# Side-chain edits in a minibinder against a polyketide cyclase

The target was a polyketide cyclase from Bacillales: MATIRKEIVIKANAKHVWDAVSDIGAVHQRFVPGYTLDTRLDGDDRILFFPHGGVVRERIVSVDEGTHRLAYSVIEGSNPPLIHHHASFQVFAANDNESILVWITDFLPKHTEPEMRIRIDRASQVIKQTIENEVRKSNPIQEEK

The starting design was an 89-residue minibinder: SGLTIEELIDALKDLVSLLMRNKNDKEKVRFYMEKFAKTLFDLKRKVKESGEKKFIISLKMFIFFFANVRKEYGLDEFKDAEKELFKGQ

A model of the two together, with the target as the first chain:
Amino acid sequence: MATIRKEIVIKANAKHVWDAVSDIGAVHQRFVPGYTLDTRLDGDDRILFFPHGGVVRERIVSVDEGTHRLAYSVIEGSNPPLIHHHASFQVFAANDNESILVWITDFLPKHTEPEMRIRIDRASQVIKQTIENEVRKSNPIQEEK
Amino acid sequence: SGLTIEELIDALKDLVSLLMRNKNDKEKVRFYMEKFAKTLFDLKRKVKESGEKKFIISLKMFIFFFANVRKEYGLDEFKDAEKELFKGQ
């Protein structure tokens, strides 16, 4: 129970989904608006600002353009506190207008799993809606499905 | 100050980064918290003068962050500033 795997079906082509994922400084705009209020890049890290004054530092471990994979770790500011955290987003094409965004989160201690699952499920809904809305505004013909 | 709201917000973000990088040095935390408080009061004044609701949300977030750090480090010298910053929030 120290791993959560989430598959997010997104009605957008894989390149668009990857562009949103890999735009690491725009989390509060293109990925989870309202869930995070702001983002600041700091070397290899990004700092996420949350509405209740929470601040999380995430180390960007890799951005792999060839596999559409972002790997990162929360290294500071988690609540509840984590001993270990490593996560990835990877984009897979399902067809020309649909992608699967796979979000894997490995963490300790194991007892934080219920809260982590709630947060991942909530963020996943925001991610899906945000990216699909961005595509709809850019290409309204495709939203008729 | 003569800084815009956006410049004040950027300064607060820089101070957050400095506070996080110096978390194990209480005296540096105290030093940056003093700068943080001064910048927050300037932001609060300018946001009130502007009337723009989008900046009110950012202001509240930074006030909460200030309060969290004060409590974490037991910095009692900032209790009055914290109370004043929360007025009208």
């Amino acid at each position: 129970m120290a791993t959560i795997r989430k598959e997010i079906v997104i009605k957008a082509n894989a390149k668009h989904v990857w562009d949103a994922v890999s735009d690491i400084g725009a989390v509060h705009q293109r990925f989870v608006p309202g869930y995070t209020l702001d983002t600041r890049l700091d070397g290899d890290d990004r700092i996420l600002f949350f509405p209740h004054g929470g601040v999380v530092r995430e180390r960007i471990v890799s951005v792999d353009e060839g596999t559409h994979r972002l790997a990162y770790s929360v290294i500071e500011g988690s609540n509840p506190p984590l001993i270990h955290h490593h996560a990835s987003f990877q984009v897979f094409a399902a067809n020309d207008n649909e992608s699967i965004l796979v979000w894997i989160t490995d963490f300790l201690p194991k007892h934080t799993e219920p809260e982590m699952r709630i947060r991942i499920d909530r963020a996943s809904q925001v991610i899906k809606q945000t990216i699909e809305n961005e595509v709809r505004k850019s290409n309204p013909i495709q939203e008729e499905k | 100050s003569g800084l815009t709201i956006e410049e004040l917000i950027d300064a607060l973000k820089d101070l957050v980064s400095l506070l996080m990088r110096n978390k194990n040095d209480k005296e540096k935390v105290r030093f940056y918290m003093e700068k943080f408080a001064k910048t927050l009061f300037d932001l609060k004044r300018k946001v009130k003068e502007s009337g723009e609701k989008k900046f009110i949300i950012s202001l509240k977030m930074f006030i909460f962050f200030f309060a969290n750090v004060r409590k974490e480090y037991g910095l009692d010298e900032f209790k009055d500033a914290e109370k004043e910053l929360f007025k009208g929030q």

The site lay mainly on the target's strands, where hydrophobic L37, I47, F49 and V55 sat alongside charged D38, R40, D42, R57 and E76. A target loop, P51 and H52, led into G53 and G54. The binder faced this surface with helices 1 and 3.

All structures and changes in binding described here were predicted rather than measured. Each round edited the best design so far, the incumbent, and was judged against it.

## Round 1: K13M+K23R

The K13M+K23R variant's affinity was estimated to be lower than the starting design's. K13, in helix 1, had packed against target D38 and F49 and formed a salt bridge with D38, while loop residue K23 paired with target E76. The variant could not be placed reliably. Losing the charge at position 13 was a plausible cause, but neither edit was isolated.

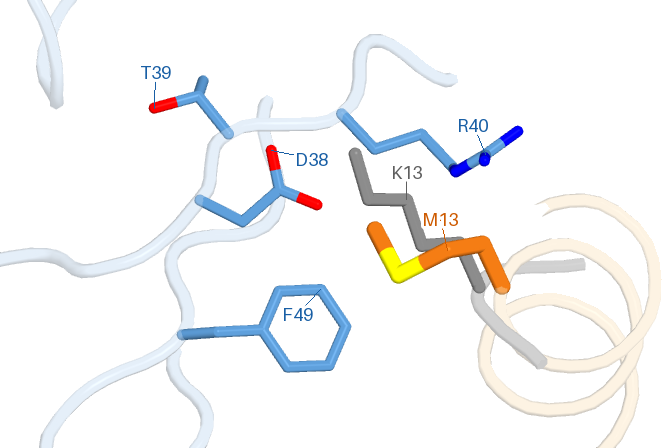
K13M near target D38, R40 and F49, with the old side chain gray, the new one orange and target residues blue. Throughout, dashed lines are the polar contacts of just the one model drawn; a bond that most other predictions lack is treated as absent in the text.

## Round 2: K13F

K13F left the design a weaker binder in the prediction, with no dependable pose. Phenylalanine, like methionine, offered hydrophobic surface but no charge for target D38, suggesting that packing alone could not replace the lysine.

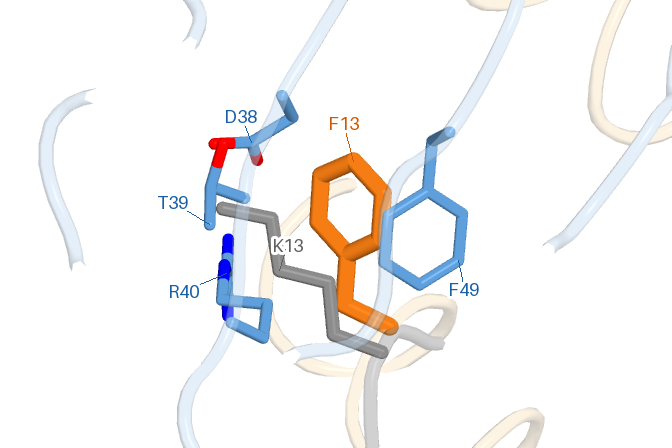
K13F near target D38, R40 and F49.

## Round 3: D14P

Once D14P was made, the modelled interaction was undermined. D14, in helix 1, had formed a salt bridge with target R40, and the variant's position was uncertain. Proline removed the charge and, lacking a backbone amide hydrogen, may also have disturbed the helix.

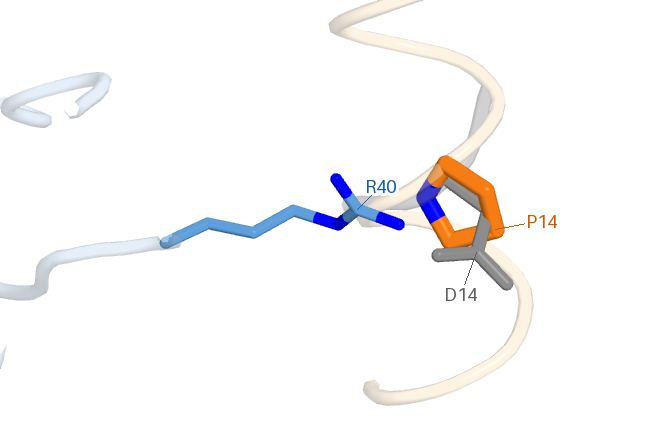
D14P and target R40, with the variant laid onto the earlier pose.

## Round 4: K23N+N68L

The K23N+N68L variant's predicted affinity decreased, and no convincing complex emerged. Asparagine could not keep the loop's salt bridge to target E76, while leucine replaced a polar helix 3 residue that had grazed target H52, G53 and G54. Either change could have been responsible.

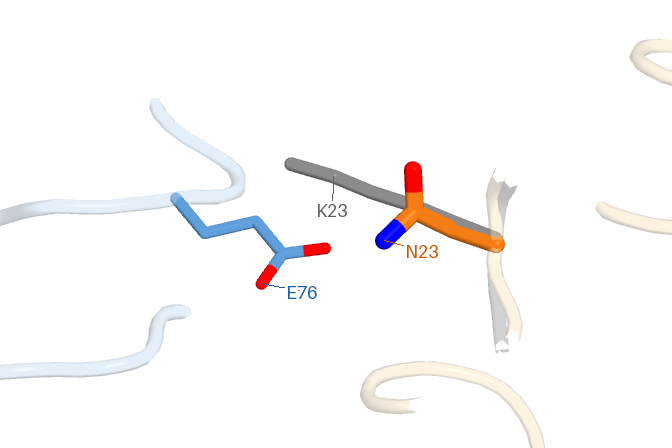
K23N and target E76, with the variant laid onto the earlier pose.

## Round 5: S58K

The S58K variant's affinity was estimated to be far higher than the incumbent's. S58, in helix 3, had made no lasting target contact, whereas lysine formed a salt bridge with target D38. Its length and charge probably let both helices engage the same carboxylate. Binder K13 also gained packing against target R40, and binder M61 against target F50. S58K was carried forward.

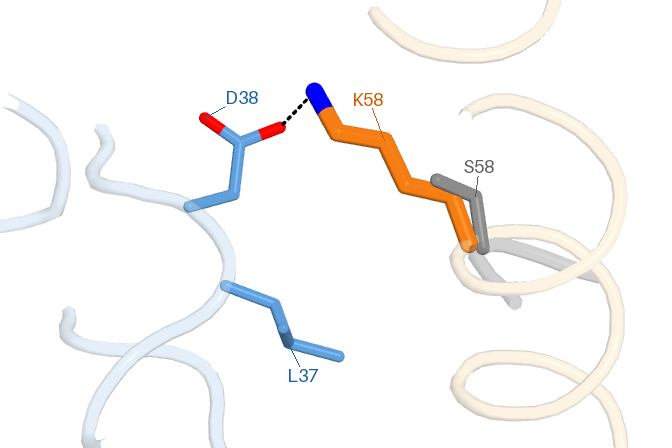
S58K beside target L37 and D38.

## Round 6: F65Y

F65Y made the design a stronger predicted binder and was kept. Both rings, projecting from helix 3, rested on target G53 and V55. No new contact appeared for the hydroxyl, so the contacts did not explain the gain.

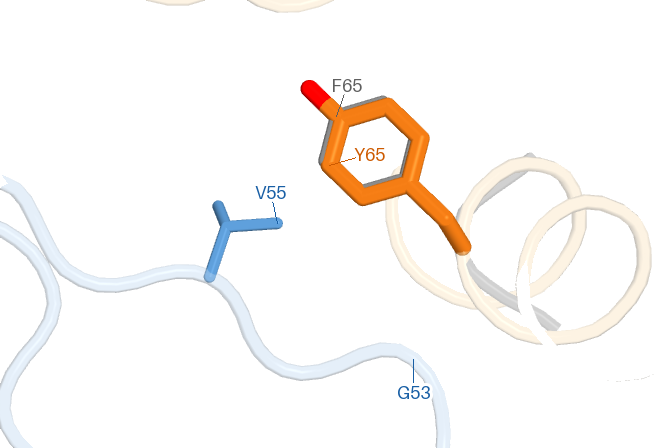
F65Y beside target G53 and V55.

## Round 7: Y65S

With Y65S in place, the computed interaction was severely undermined. Tyrosine had covered target G53 and V55, and the serine variant had no reliable placement. Glycine leaves backbone exposed for a flat ring to lie on, and serine was probably too small to cover that patch.

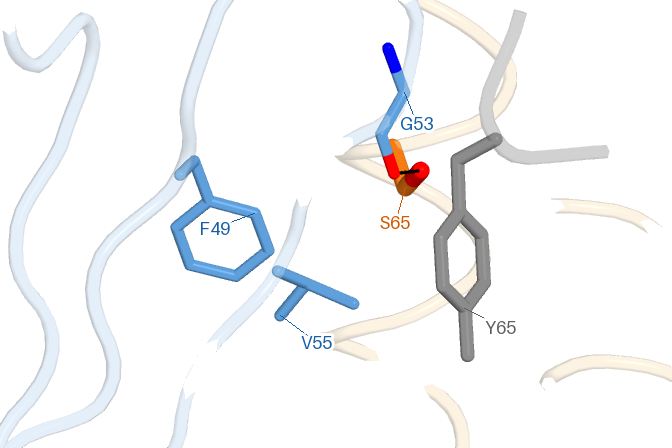
Y65S near target F49, G53 and V55.

## Round 8: Y65F+N68H

Predicted affinity fell with Y65F+N68H. H68 hydrogen-bonded to the backbone of target H52 and packed against target G53, while F65 kept target V55 but lost G53. Reversing the favorable F65Y edit may have accounted for the decline, leaving histidine's own effect unknown.

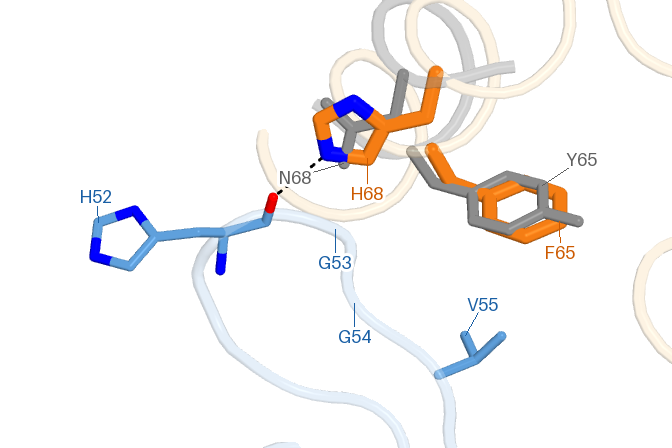
Y65F+N68H near target H52, G53, G54 and V55.

## Round 9: D14L+R21Y

The D14L+R21Y variant's estimated affinity was far below the incumbent's. In helix 1, D14 had paired with target R40, and R21 with target D42, although R21 also lay near the like-charged target R57. Neither replacement held a steady contact, and the binder sat differently. Losing the salt bridges probably outweighed any relief from repulsion.

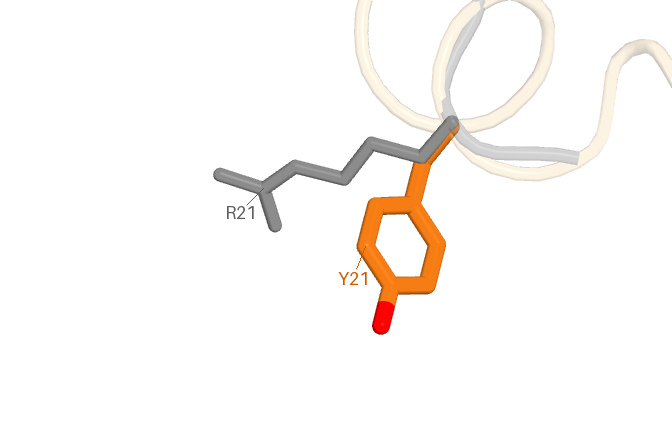
R21Y, with the old binder laid onto the new pose and no target residue close enough to draw.

## Round 10: F62E

F62E left a binder expected to be weaker. F62, in helix 3, had packed against target F49; glutamate found no stable partner, and the pose changed. A carboxylate is costly to remove from water and was probably a poor match for this aromatic surface.

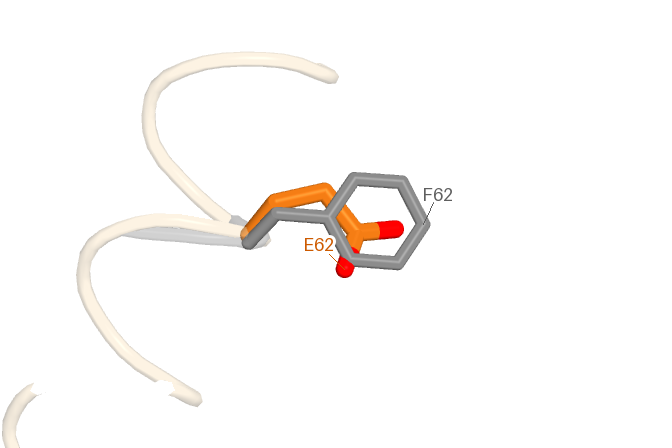
F62E, with the old binder laid onto the new pose and no target residue in drawing range.

## Round 11: V16I+M61F

Once V16I+M61F was introduced, the predicted interaction was greatly weakened. V16, in helix 1, had contacted target F49 and V55, and M61, in helix 3, target L37, F49 and P51. No trustworthy pose remained. Both edits added bulk around target F49, so crowding was plausible, though it could not be assigned to either.

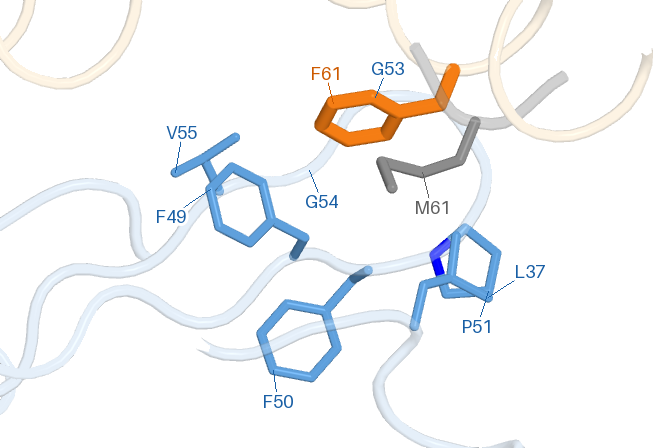
M61F among target residues including L37, F49, F50 and P51.

## Round 12: K58R

The K58R variant's affinity was estimated to be much lower than the incumbent's. Lysine had paired with target D38, but arginine paired with target E76 in a different pose. Positive charge alone seemed insufficient, perhaps because the broader guanidinium group fitted poorly beside D38.

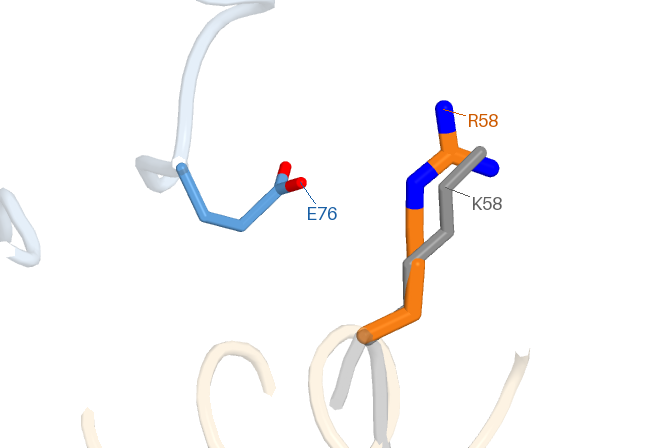
K58R and target E76, with the old binder laid onto the new pose.

## Round 13: D14I

D14I yielded a weaker predicted binder. The salt bridge to target R40 disappeared, isoleucine made no persistent contact, and the binder shifted. Together with the proline and leucine variants, this suggested that an acid at position 14 helped hold the binder in place.

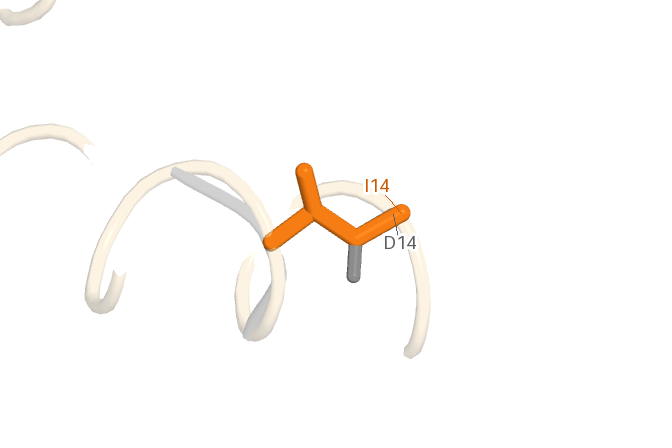
D14I, with the old binder laid onto the new pose and no target residue near enough to show.

## Round 14: Y65M+N68Q

After Y65M+N68Q, the modelled interaction was sharply undermined, and the bound arrangement was uncertain. Flexible methionine replaced the ring on target G53 and V55, and glutamine lengthened the side chain that had brushed target H52, G53 and G54. The result fitted a preference for a ring at position 65, although N68Q could have contributed.

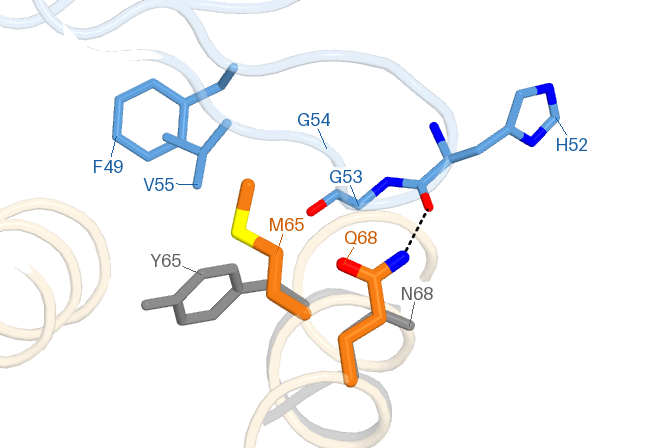
Y65M+N68Q near target F49, H52, G53, G54 and V55.

## Round 15: S17V

The S17V variant's predicted affinity increased, and it became the incumbent. S17, in helix 1, had hydrogen-bonded to target D42, whereas valine only skimmed target R40, D42 and I47. Binder R21 also no longer lay close to target R57. Reduced repulsion may have helped, since valine's light contacts explained little.

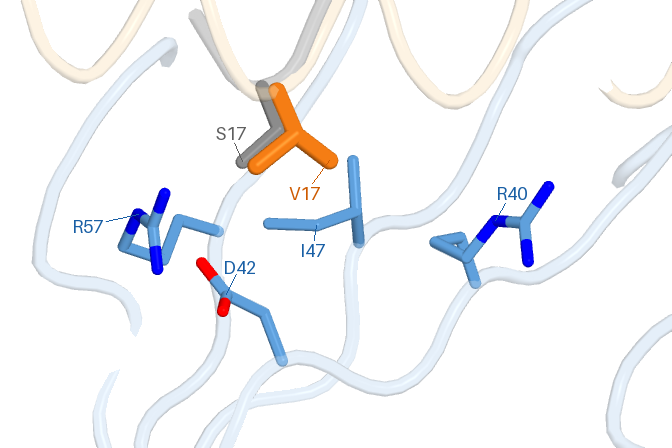
S17V near target R40, D42, I47 and R57.

## Round 16: V17L+I57P

The V17L+I57P variant's affinity was estimated to exceed the incumbent's, and both edits were kept. Leucine packed against target R40, D42 and I47, while proline, in helix 3, retained little of isoleucine's contact with target L37. Binder K58 gained packing against target D38, and binder K13 lost its packing against target R40. Leucine's longer reach may have helped, but neither edit was tested alone.

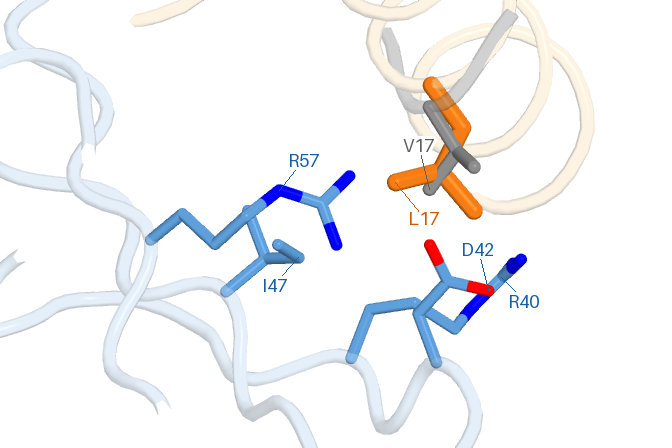
V17L near target R40, D42, I47 and R57.

## Round 17: M61Y

M61Y left the design a far weaker binder by prediction. Tyrosine kept methionine's contacts with target L37, F49 and F50, reached target G53 and G54, and hydrogen-bonded to the G54 backbone. Binder N68 gained a hydrogen bond to the backbone of target H52. However, binder M20 lost its packing against target I47, and binder F62 against target F49. The rigid ring may have won local contacts at the expense of the wider fit.

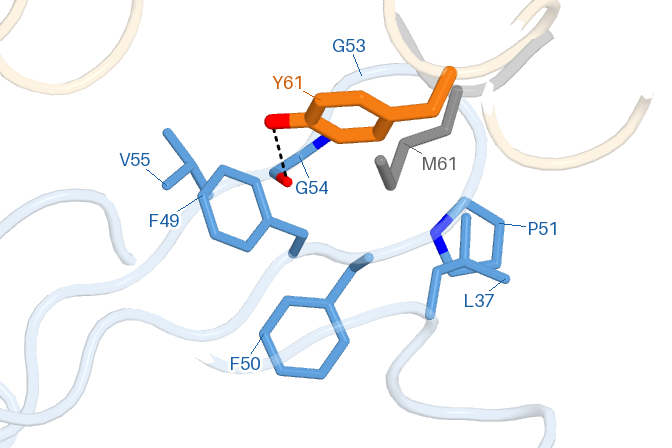
M61Y among target residues including L37, F49, F50, G53 and G54.

## The final design: S17L+I57P+S58K+F65Y

The best design came from round 16 and was predicted to bind far better than the start, with a confidently modelled interface.

Its sequence was: SGLTIEELIDALKDLVLLLMRNKNDKEKVRFYMEKFAKTLFDLKRKVKESGEKKFIPKLKMFIFYFANVRKEYGLDEFKDAEKELFKGQ

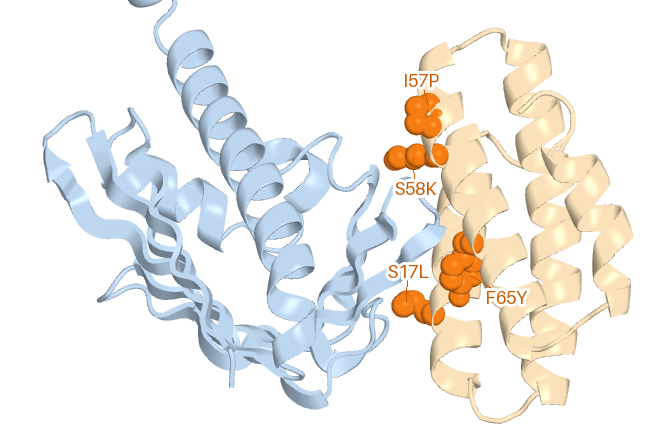
The final complex, with the target pale blue, the binder pale orange and side chains that differ from the start as orange spheres.

## What this target wants from a binder

The predictions favored a hydrophobic center, with binder V16, M61 and F62 around target F49, and binder L17 and M20 against target I47. Binder position 65 did best with an aromatic ring, preferably tyrosine, over target G53 and V55. Nearby, binder F64 rested on target H52, and binder N68 hydrogen-bonded to the backbone of target G53. Binder P57 was tolerated alongside L17, with no separate evidence of benefit.

Around that center, they favored complementary charges: lysines at binder positions 13 and 58 for target D38, aspartate at 14 for target R40 and, less certainly, lysine at 23 for target E76. They disfavored removing those charges, arginine at 58, an acid at 62, loss of the ring at 65, and aromatic bulk in place of the flexible methionine at 61.